Q: The target is a DUF3616 domain-containing protein from an unclassified Mesorhizobium, with this sequence: MSFLDLGSLAICDLSQNGTDIFIIAGLVGDAMGPFRLYRWKPDVTPLIQHPEKLYDWPTGSEKPEGLCFLERNGKPGHLIVYDRPDESRIEGSAYAADWMATD

The starting minibinder is: MPVVVLYAEPRGPDRARLRAVWSDSPSPPPILPDGERAEIVIDDPESGRVYVLEAEPRASGAFRPLRRLAARPR

Predicted starting complex, target first:
Amino acid sequence: MSFLDLGSLAICDLSQNGTDIFIIAGLVGDAMGPFRLYRWKPDVTPLIQHPEKLYDWPTGSEKPEGLCFLERNGKPGHLIVYDRPDESRIEGSAYAADWMATD
Amino acid sequence: MPVVVLYAEPRGPDRARLRAVWSDSPSPPPILPDGERAEIVIDDPESGRVYVLEAEPRASGAFRPLRRLAARPR
């Protein structure tokens, strides 16, 4: 059994790529932040694990809610989608998601 | 499978905004029951690839991505 140190944030979503687990961490409910992206390399030995923080979303920005692995231009990365998206993300039949490298 | 042309819009050194559409619909998807899954298609001209993802639709027109199903040349 292991405990994750996410800086007092909860797990909002997970994505596994090989042995790495990527975590969107944030506050529960309708809070607009903070939200962070972590990379966790599970280790069988320490009781408390300290995932690596990869990104801090600006406070008051959109609420990241989902991620999945997506390699782009030879770089490992993730597609990020948002809850209650800004109107600028919706154009007719299309939704604008963000991609960021997570190598 | 229908493919809609998407823009890749750079947002920094290692970031982009990618547009995605539902492969079975020309408009935002309907609200589906919990657990329903559908395919979305991302056509990324900058990478020269097309990606197909399994996802759960949202009423807003967004989606929750679950996993990549395919990647192929344009």

A: All structures and effects on binding described here come from computation, not from experiment.

Q: What does R15Q do in the binder's second strand?

A: The candidate ranks about level with the start, which remains the baseline. R15 lies against target Y55 and M100, whereas the shorter, neutral glutamine only grazes target W99 and M100. The arginine's contacts appear dispensable.

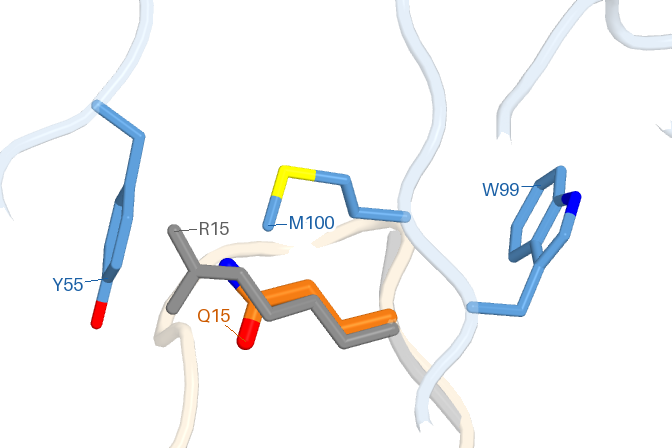
R15Q beside target Y55, W99 and M100, with the old side chain gray, the new one orange and target residues blue. In every panel, a dashed line is a polar contact in that particular model; a bond that most other predictions lack is treated as absent in the text.

Q: And P57L, in the fourth strand?

A: It ranks far higher and becomes the baseline. Proline has no consistent contact, but leucine rests against target Y95. The binder repositions: its V4 also reaches Y95, and its R17 leaves the like-charged target R89 and gains a salt bridge to target E62. Leucine probably offers the aromatic ring a good nonpolar partner while suiting a strand better than proline does.

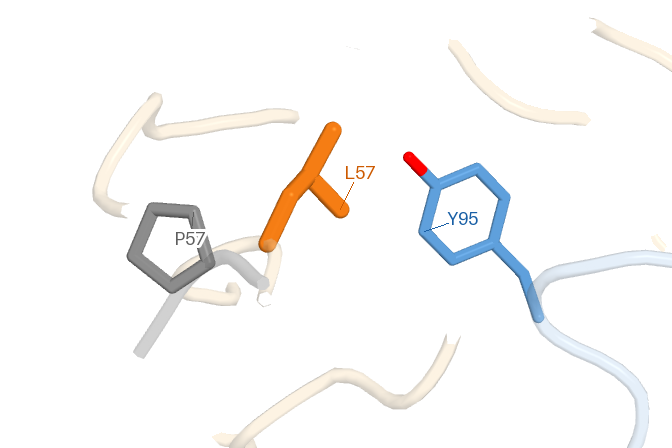
P57L with target Y95.

Q: How does D14M+R17Y+R68E fare?

A: It ranks far lower, with no reliable placement on the target. In the baseline, the binder's loop residue D14 pairs with target K75, R17 pairs with target E62 and D98, and R68, in the fifth strand, hydrogen-bonds to the backbone of target F69. Removing two charges and reversing a third plausibly spoils this complementarity, though no single replacement can be blamed.

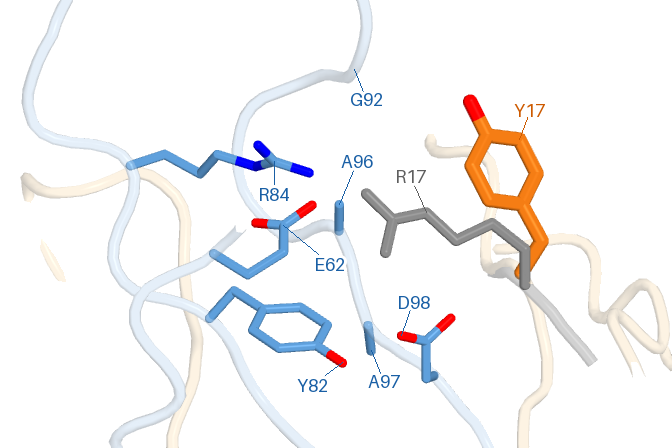
R17Y laid onto the earlier pose, with nearby target residues including E62, R84 and D98.

Q: What about L57A+S60T+R68L?

A: This ranks far below the baseline, and its binding mode is uncertain. Alanine shortens the side chain that meets target Y95, and leucine cannot make R68's side-chain hydrogen bond. Binder S60, in a loop, has a backbone bond to target R84 that threonine could in principle keep. The first two losses are plausible causes, but they are not separated.

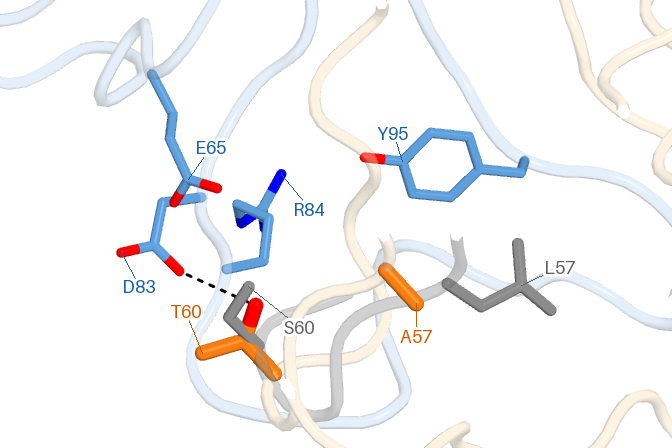
S60T and L57A among target E65, D83, R84 and Y95.

Q: What comes of A62Q, in the fifth strand?

A: The candidate ranks far lower, and no dependable complex is predicted. Binder A62 sits against target E65. A longer, polar side chain may simply not fit where the methyl group does.

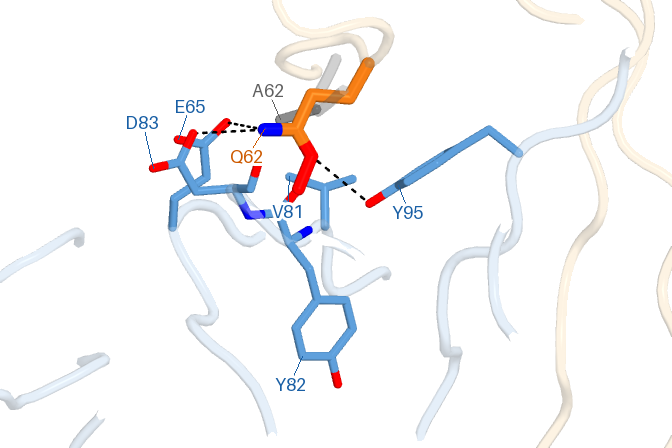
A62Q with target E65, V81, Y82, D83 and Y95.

Q: What does S60T do alone?

A: The ranking is essentially unchanged, so the baseline stays. Threonine keeps the backbone bond to target R84, and both touches and hydrogen-bonds to target D83, while binder A20 loses a backbone bond to target S93. These may offset each other. This also makes S60T an unlikely sole cause of the drop with L57A+S60T+R68L.

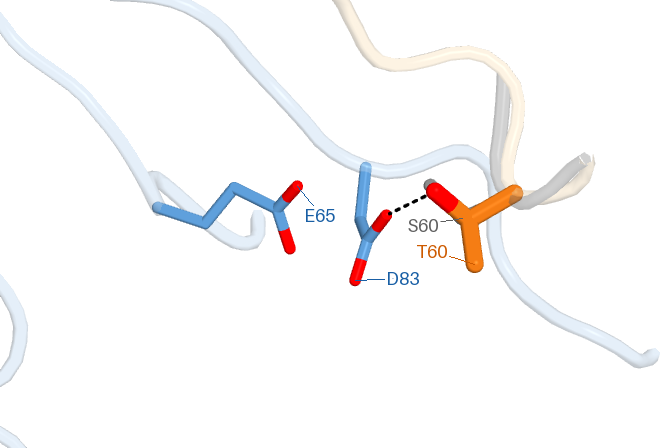
S60T near target E65 and D83.

Q: How about R15L+A16Y+I31P?

A: Together they rank far lower. In the binder's second strand, L15 gives up target Y55 and M100, while Y16 keeps its backbone bond to target W99 and adds contact with W99 and R72. In a loop, P31 loses isoleucine's contact with target A94. Backbone bonds to target K75, Y95 and R84 also vanish, suggesting that the bulky ring or rigid proline disturbs the wider fit.

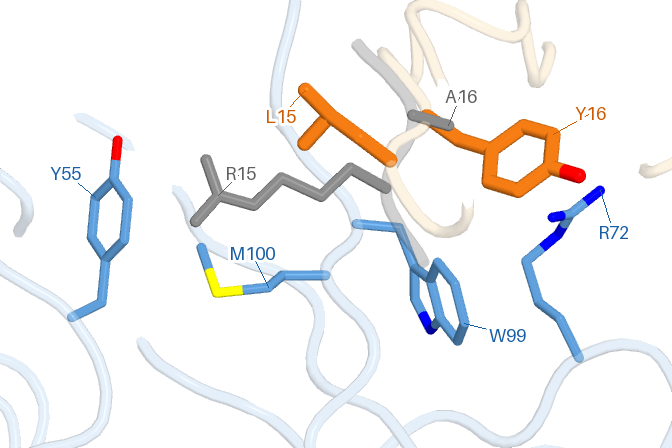
A16Y and R15L with target Y55, R72, W99 and M100.

Q: Where does L18I+S60T+P65V land?

A: It ranks higher, and all three replacements enter the baseline. In the binder's second strand, I18 keeps leucine's backbone bond to target A97 and its contacts with A97 and D98. In the fifth, V65 meets target C68 as proline does. T60 again engages target D83 as the S93 bond disappears, and binder R68 now leans on target F69.

Since S60T alone makes little difference, the other two or the combination probably matter. The contacts change little, but isoleucine and valine, both branched at the beta carbon, may steady their strands.

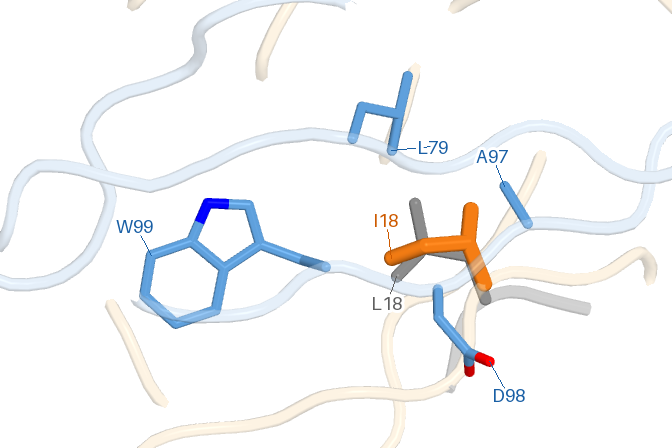
L18I with target L79, A97, D98 and W99.

Q: What happens with R15Y+L57F+F63W?

A: The result ranks far lower. Binder Y15 trades target Y55 and M100 for contact and a hydrogen bond with D98. F57 loses leucine's hold on target Y95. In the fifth strand, F63 nestles against target L79, V81 and Y95, whereas tryptophan only skims G66, V81 and Y95. The larger rings seem to fit this hydrophobic patch poorly, although their individual effects are unknown.

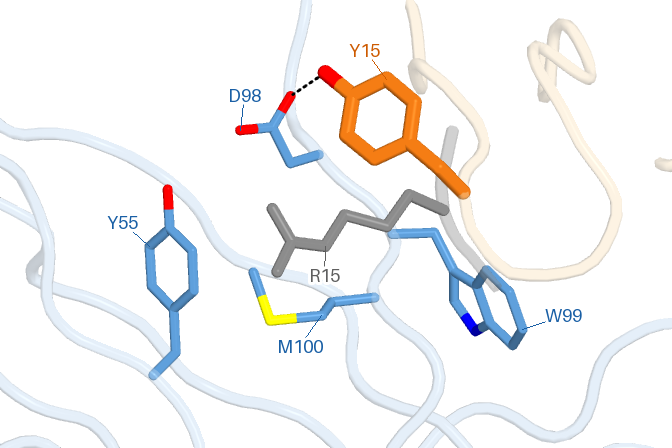
R15Y with target Y55, D98, W99 and M100.

Q: And I42L+A62L+V65A?

A: That ranks far lower, with the binder displaced. In its third strand, position 42 loses target L79 and only brushes E71. L62 now lies against target L79 and V81, and A65 moves from target C68 to V81 and Y95. Binder V4 loses Y95, and R17 loses both salt bridges. As with A62Q, extra bulk at 62 may be the trouble, but it is not isolated here.

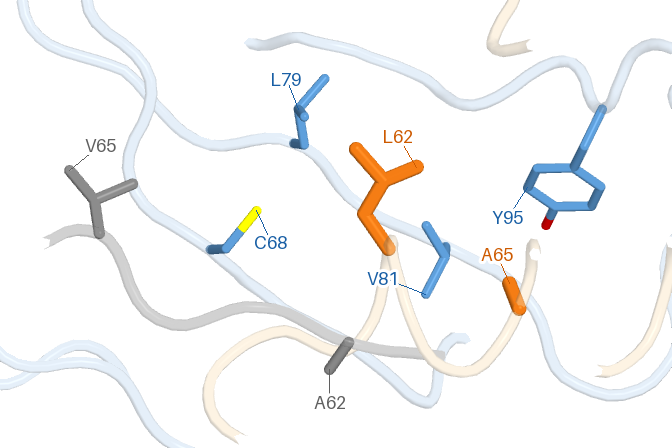
A62L and V65A with target C68, L79, V81 and Y95, the old binder laid onto the new pose.

Q: What is the effect of A16G?

A: It ranks far lower, leaving the binder without a trustworthy position. A16 shares a backbone hydrogen bond with target W99, part of a strand-to-strand pairing. Glycine could make that bond too, so its flexibility is the likelier problem: it may loosen the strand.

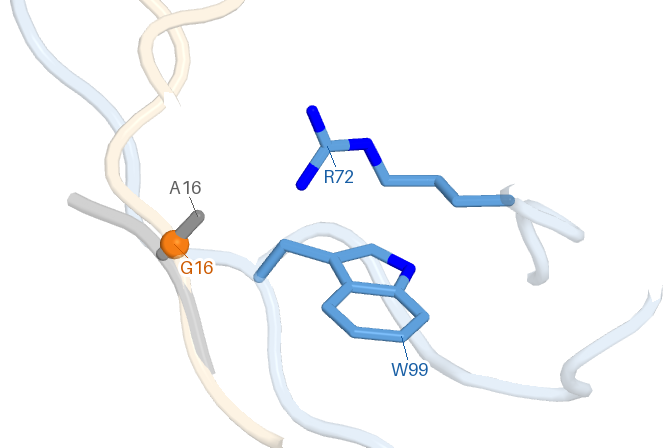
A16G near target R72 and W99.

Q: How does D44W do, in the third strand?

A: Far lower is where it ranks. Binder D44 lies against target R72 and forms a salt bridge with it. Tryptophan touches target L70, R72 and W99, but the charge pair is gone, the binder moves, and its L32 loses a backbone bond to target Y95. Broader contact apparently cannot replace the acid.

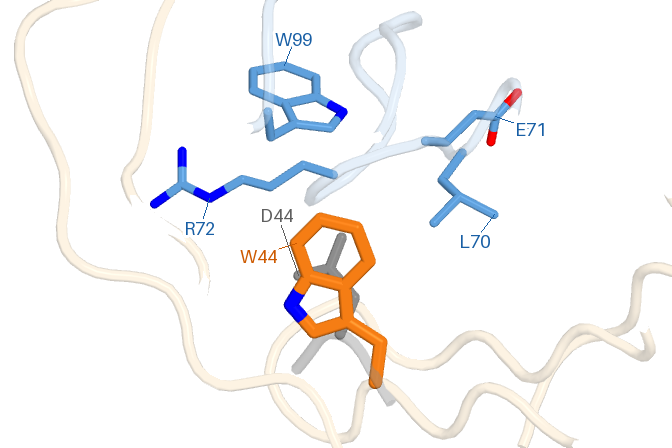
D44W with target L70, E71, R72 and W99, the old binder laid onto the new pose.

Q: What about Y51F, in the fourth strand?

A: This candidate ranks far lower. Binder Y51 touches target L70 and R72, while phenylalanine keeps only L70. The hydroxyl may help seat the ring beside R72, though the contacts do not fully explain so large a drop.

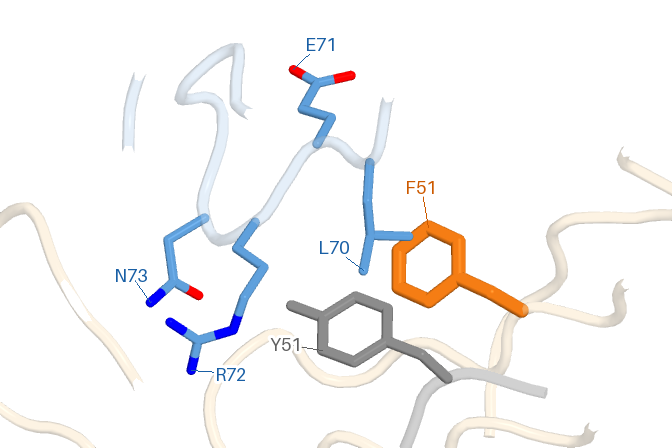
Y51F with target L70, E71, R72 and N73.

Q: What does D44Q give?

A: It ranks far below the baseline. Glutamine still touches target R72 and hydrogen-bonds to the backbone of target E71 and N73, but cannot form the salt bridge. The binder settles differently: V4 leaves target Y95, and R17 loses target E62 and approaches the like-charged R89. With both a polar and an aromatic replacement ranking far lower, the negative charge at 44 looks important.

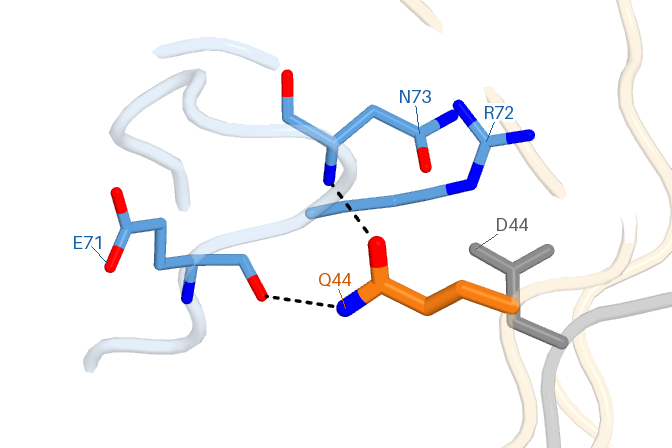
D44Q with target E71, R72 and N73, the old binder laid onto the new pose.

Q: How does I18T+A20S+L53M compare?

A: The trio ranks far lower. Binder T18 keeps its backbone pairing with target A97 and adds a hydrogen bond there, but loses contact with D98. Loop position 20 stays marginal near target S93, and position 53, in the fourth strand, swaps a faint contact with target L79 for one with L70. Hydrogen bonds to target Y95 and D83 also go. Position 18 may need a nonpolar side chain, but the cause is unresolved.

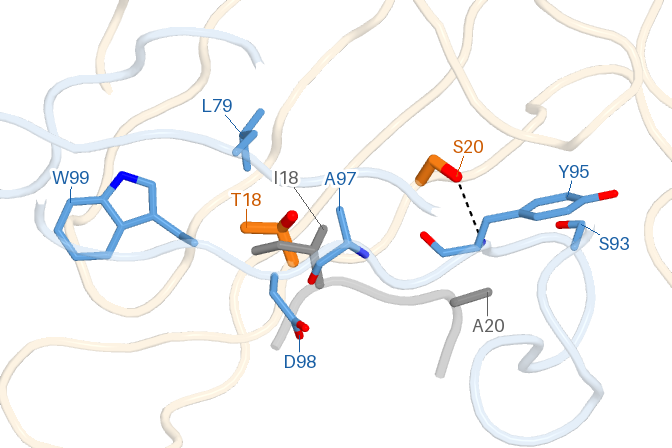
I18T and A20S with nearby target residues including S93, A97 and D98.

Q: And I31V?

A: It ranks about the same and is not carried forward. The shorter valine loses target A94, which neighboring binder L32 picks up, perhaps in compensation. L32's backbone bond to target Y95 also disappears, along with close contacts from binder I18 and D44, so losing that bond need not in itself cause a drop.

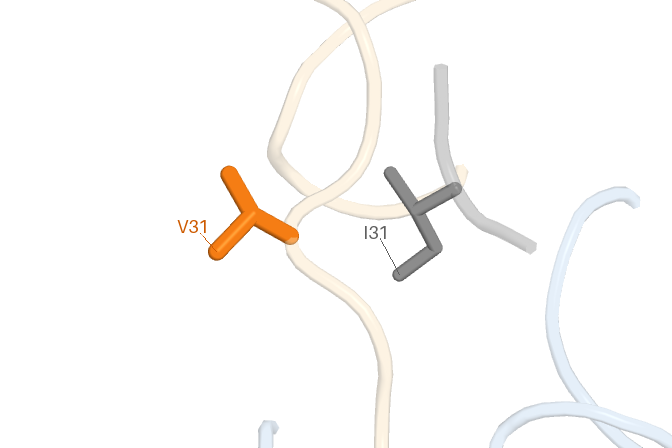
I31V, with the old binder laid onto the new pose and no target residue close enough to be drawn.

Q: What follows from R11L+P30R+R68L?

A: The candidate ranks far lower, and its docking is unclear. In the baseline, binder R11 in the first strand has no lasting contact, loop residue P30 hardly reaches target Y95, and R68 rests on target F69. Every candidate replacing R68 loses a reliable pose, which casts suspicion on that change, but each carries other replacements too.

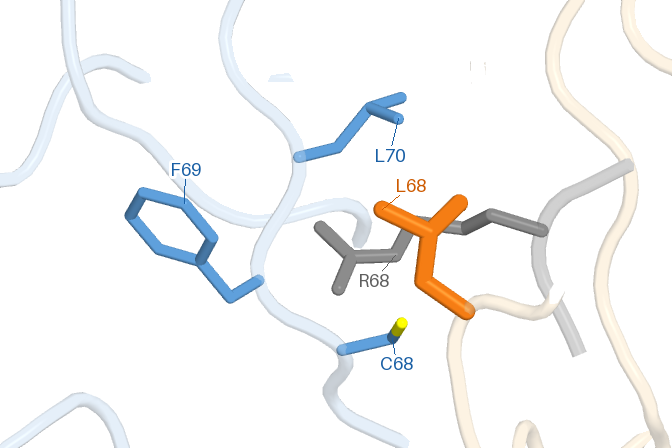
R68L with target C68, F69 and L70.

Q: Which design is best overall?

A: The one carrying L18I+P57L+S60T+P65V, which ranks far higher than the start and has a confidently predicted interface: MPVVVLYAEPRGPDRARIRAVWSDSPSPPPILPDGERAEIVIDDPESGRVYVLEAELRATGAFRVLRRLAARPR

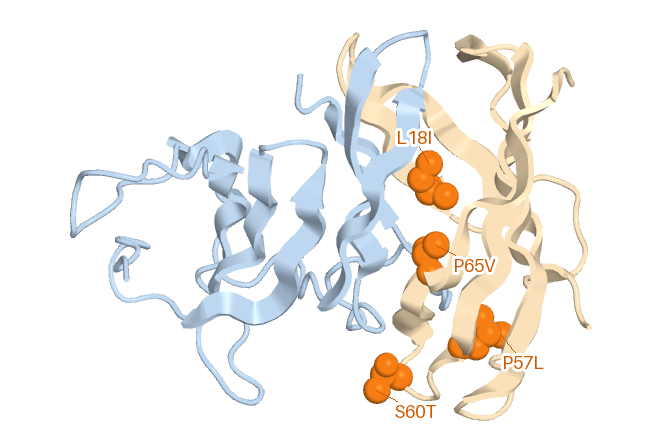
The whole final complex, with the target pale blue, the binder pale orange and side chains that differ from the start as orange spheres.

Q: What does this target want from a binder?

A: The predictions favor backbone pairing of binder D14, A16 and I18 with target A101, W99 and A97, supported by strand-friendly side chains. They also favor a fitted hydrophobic patch: binder L57, V4 and F63 around target Y95, with F63 also covering L79 and V81, I42 on L79 and V65 on C68. Leucine at 57 is the clearest single gain.

Around that patch, they favor an acid at binder 44 and tyrosine at 51, both facing target R72, and a small residue at 62. Binder D14 opposite target K75, R17 opposite E62 and D98, and R68 beside F69 look worth keeping, though the evidence comes only from combined replacements. Positions 15, 31 and 60 tolerate glutamine, valine and threonine respectively.

The predictions disfavor glycine at 16, neutralizing 44, removing the hydroxyl at 51, enlarging 62 and, less certainly, bigger rings at 57 and 63.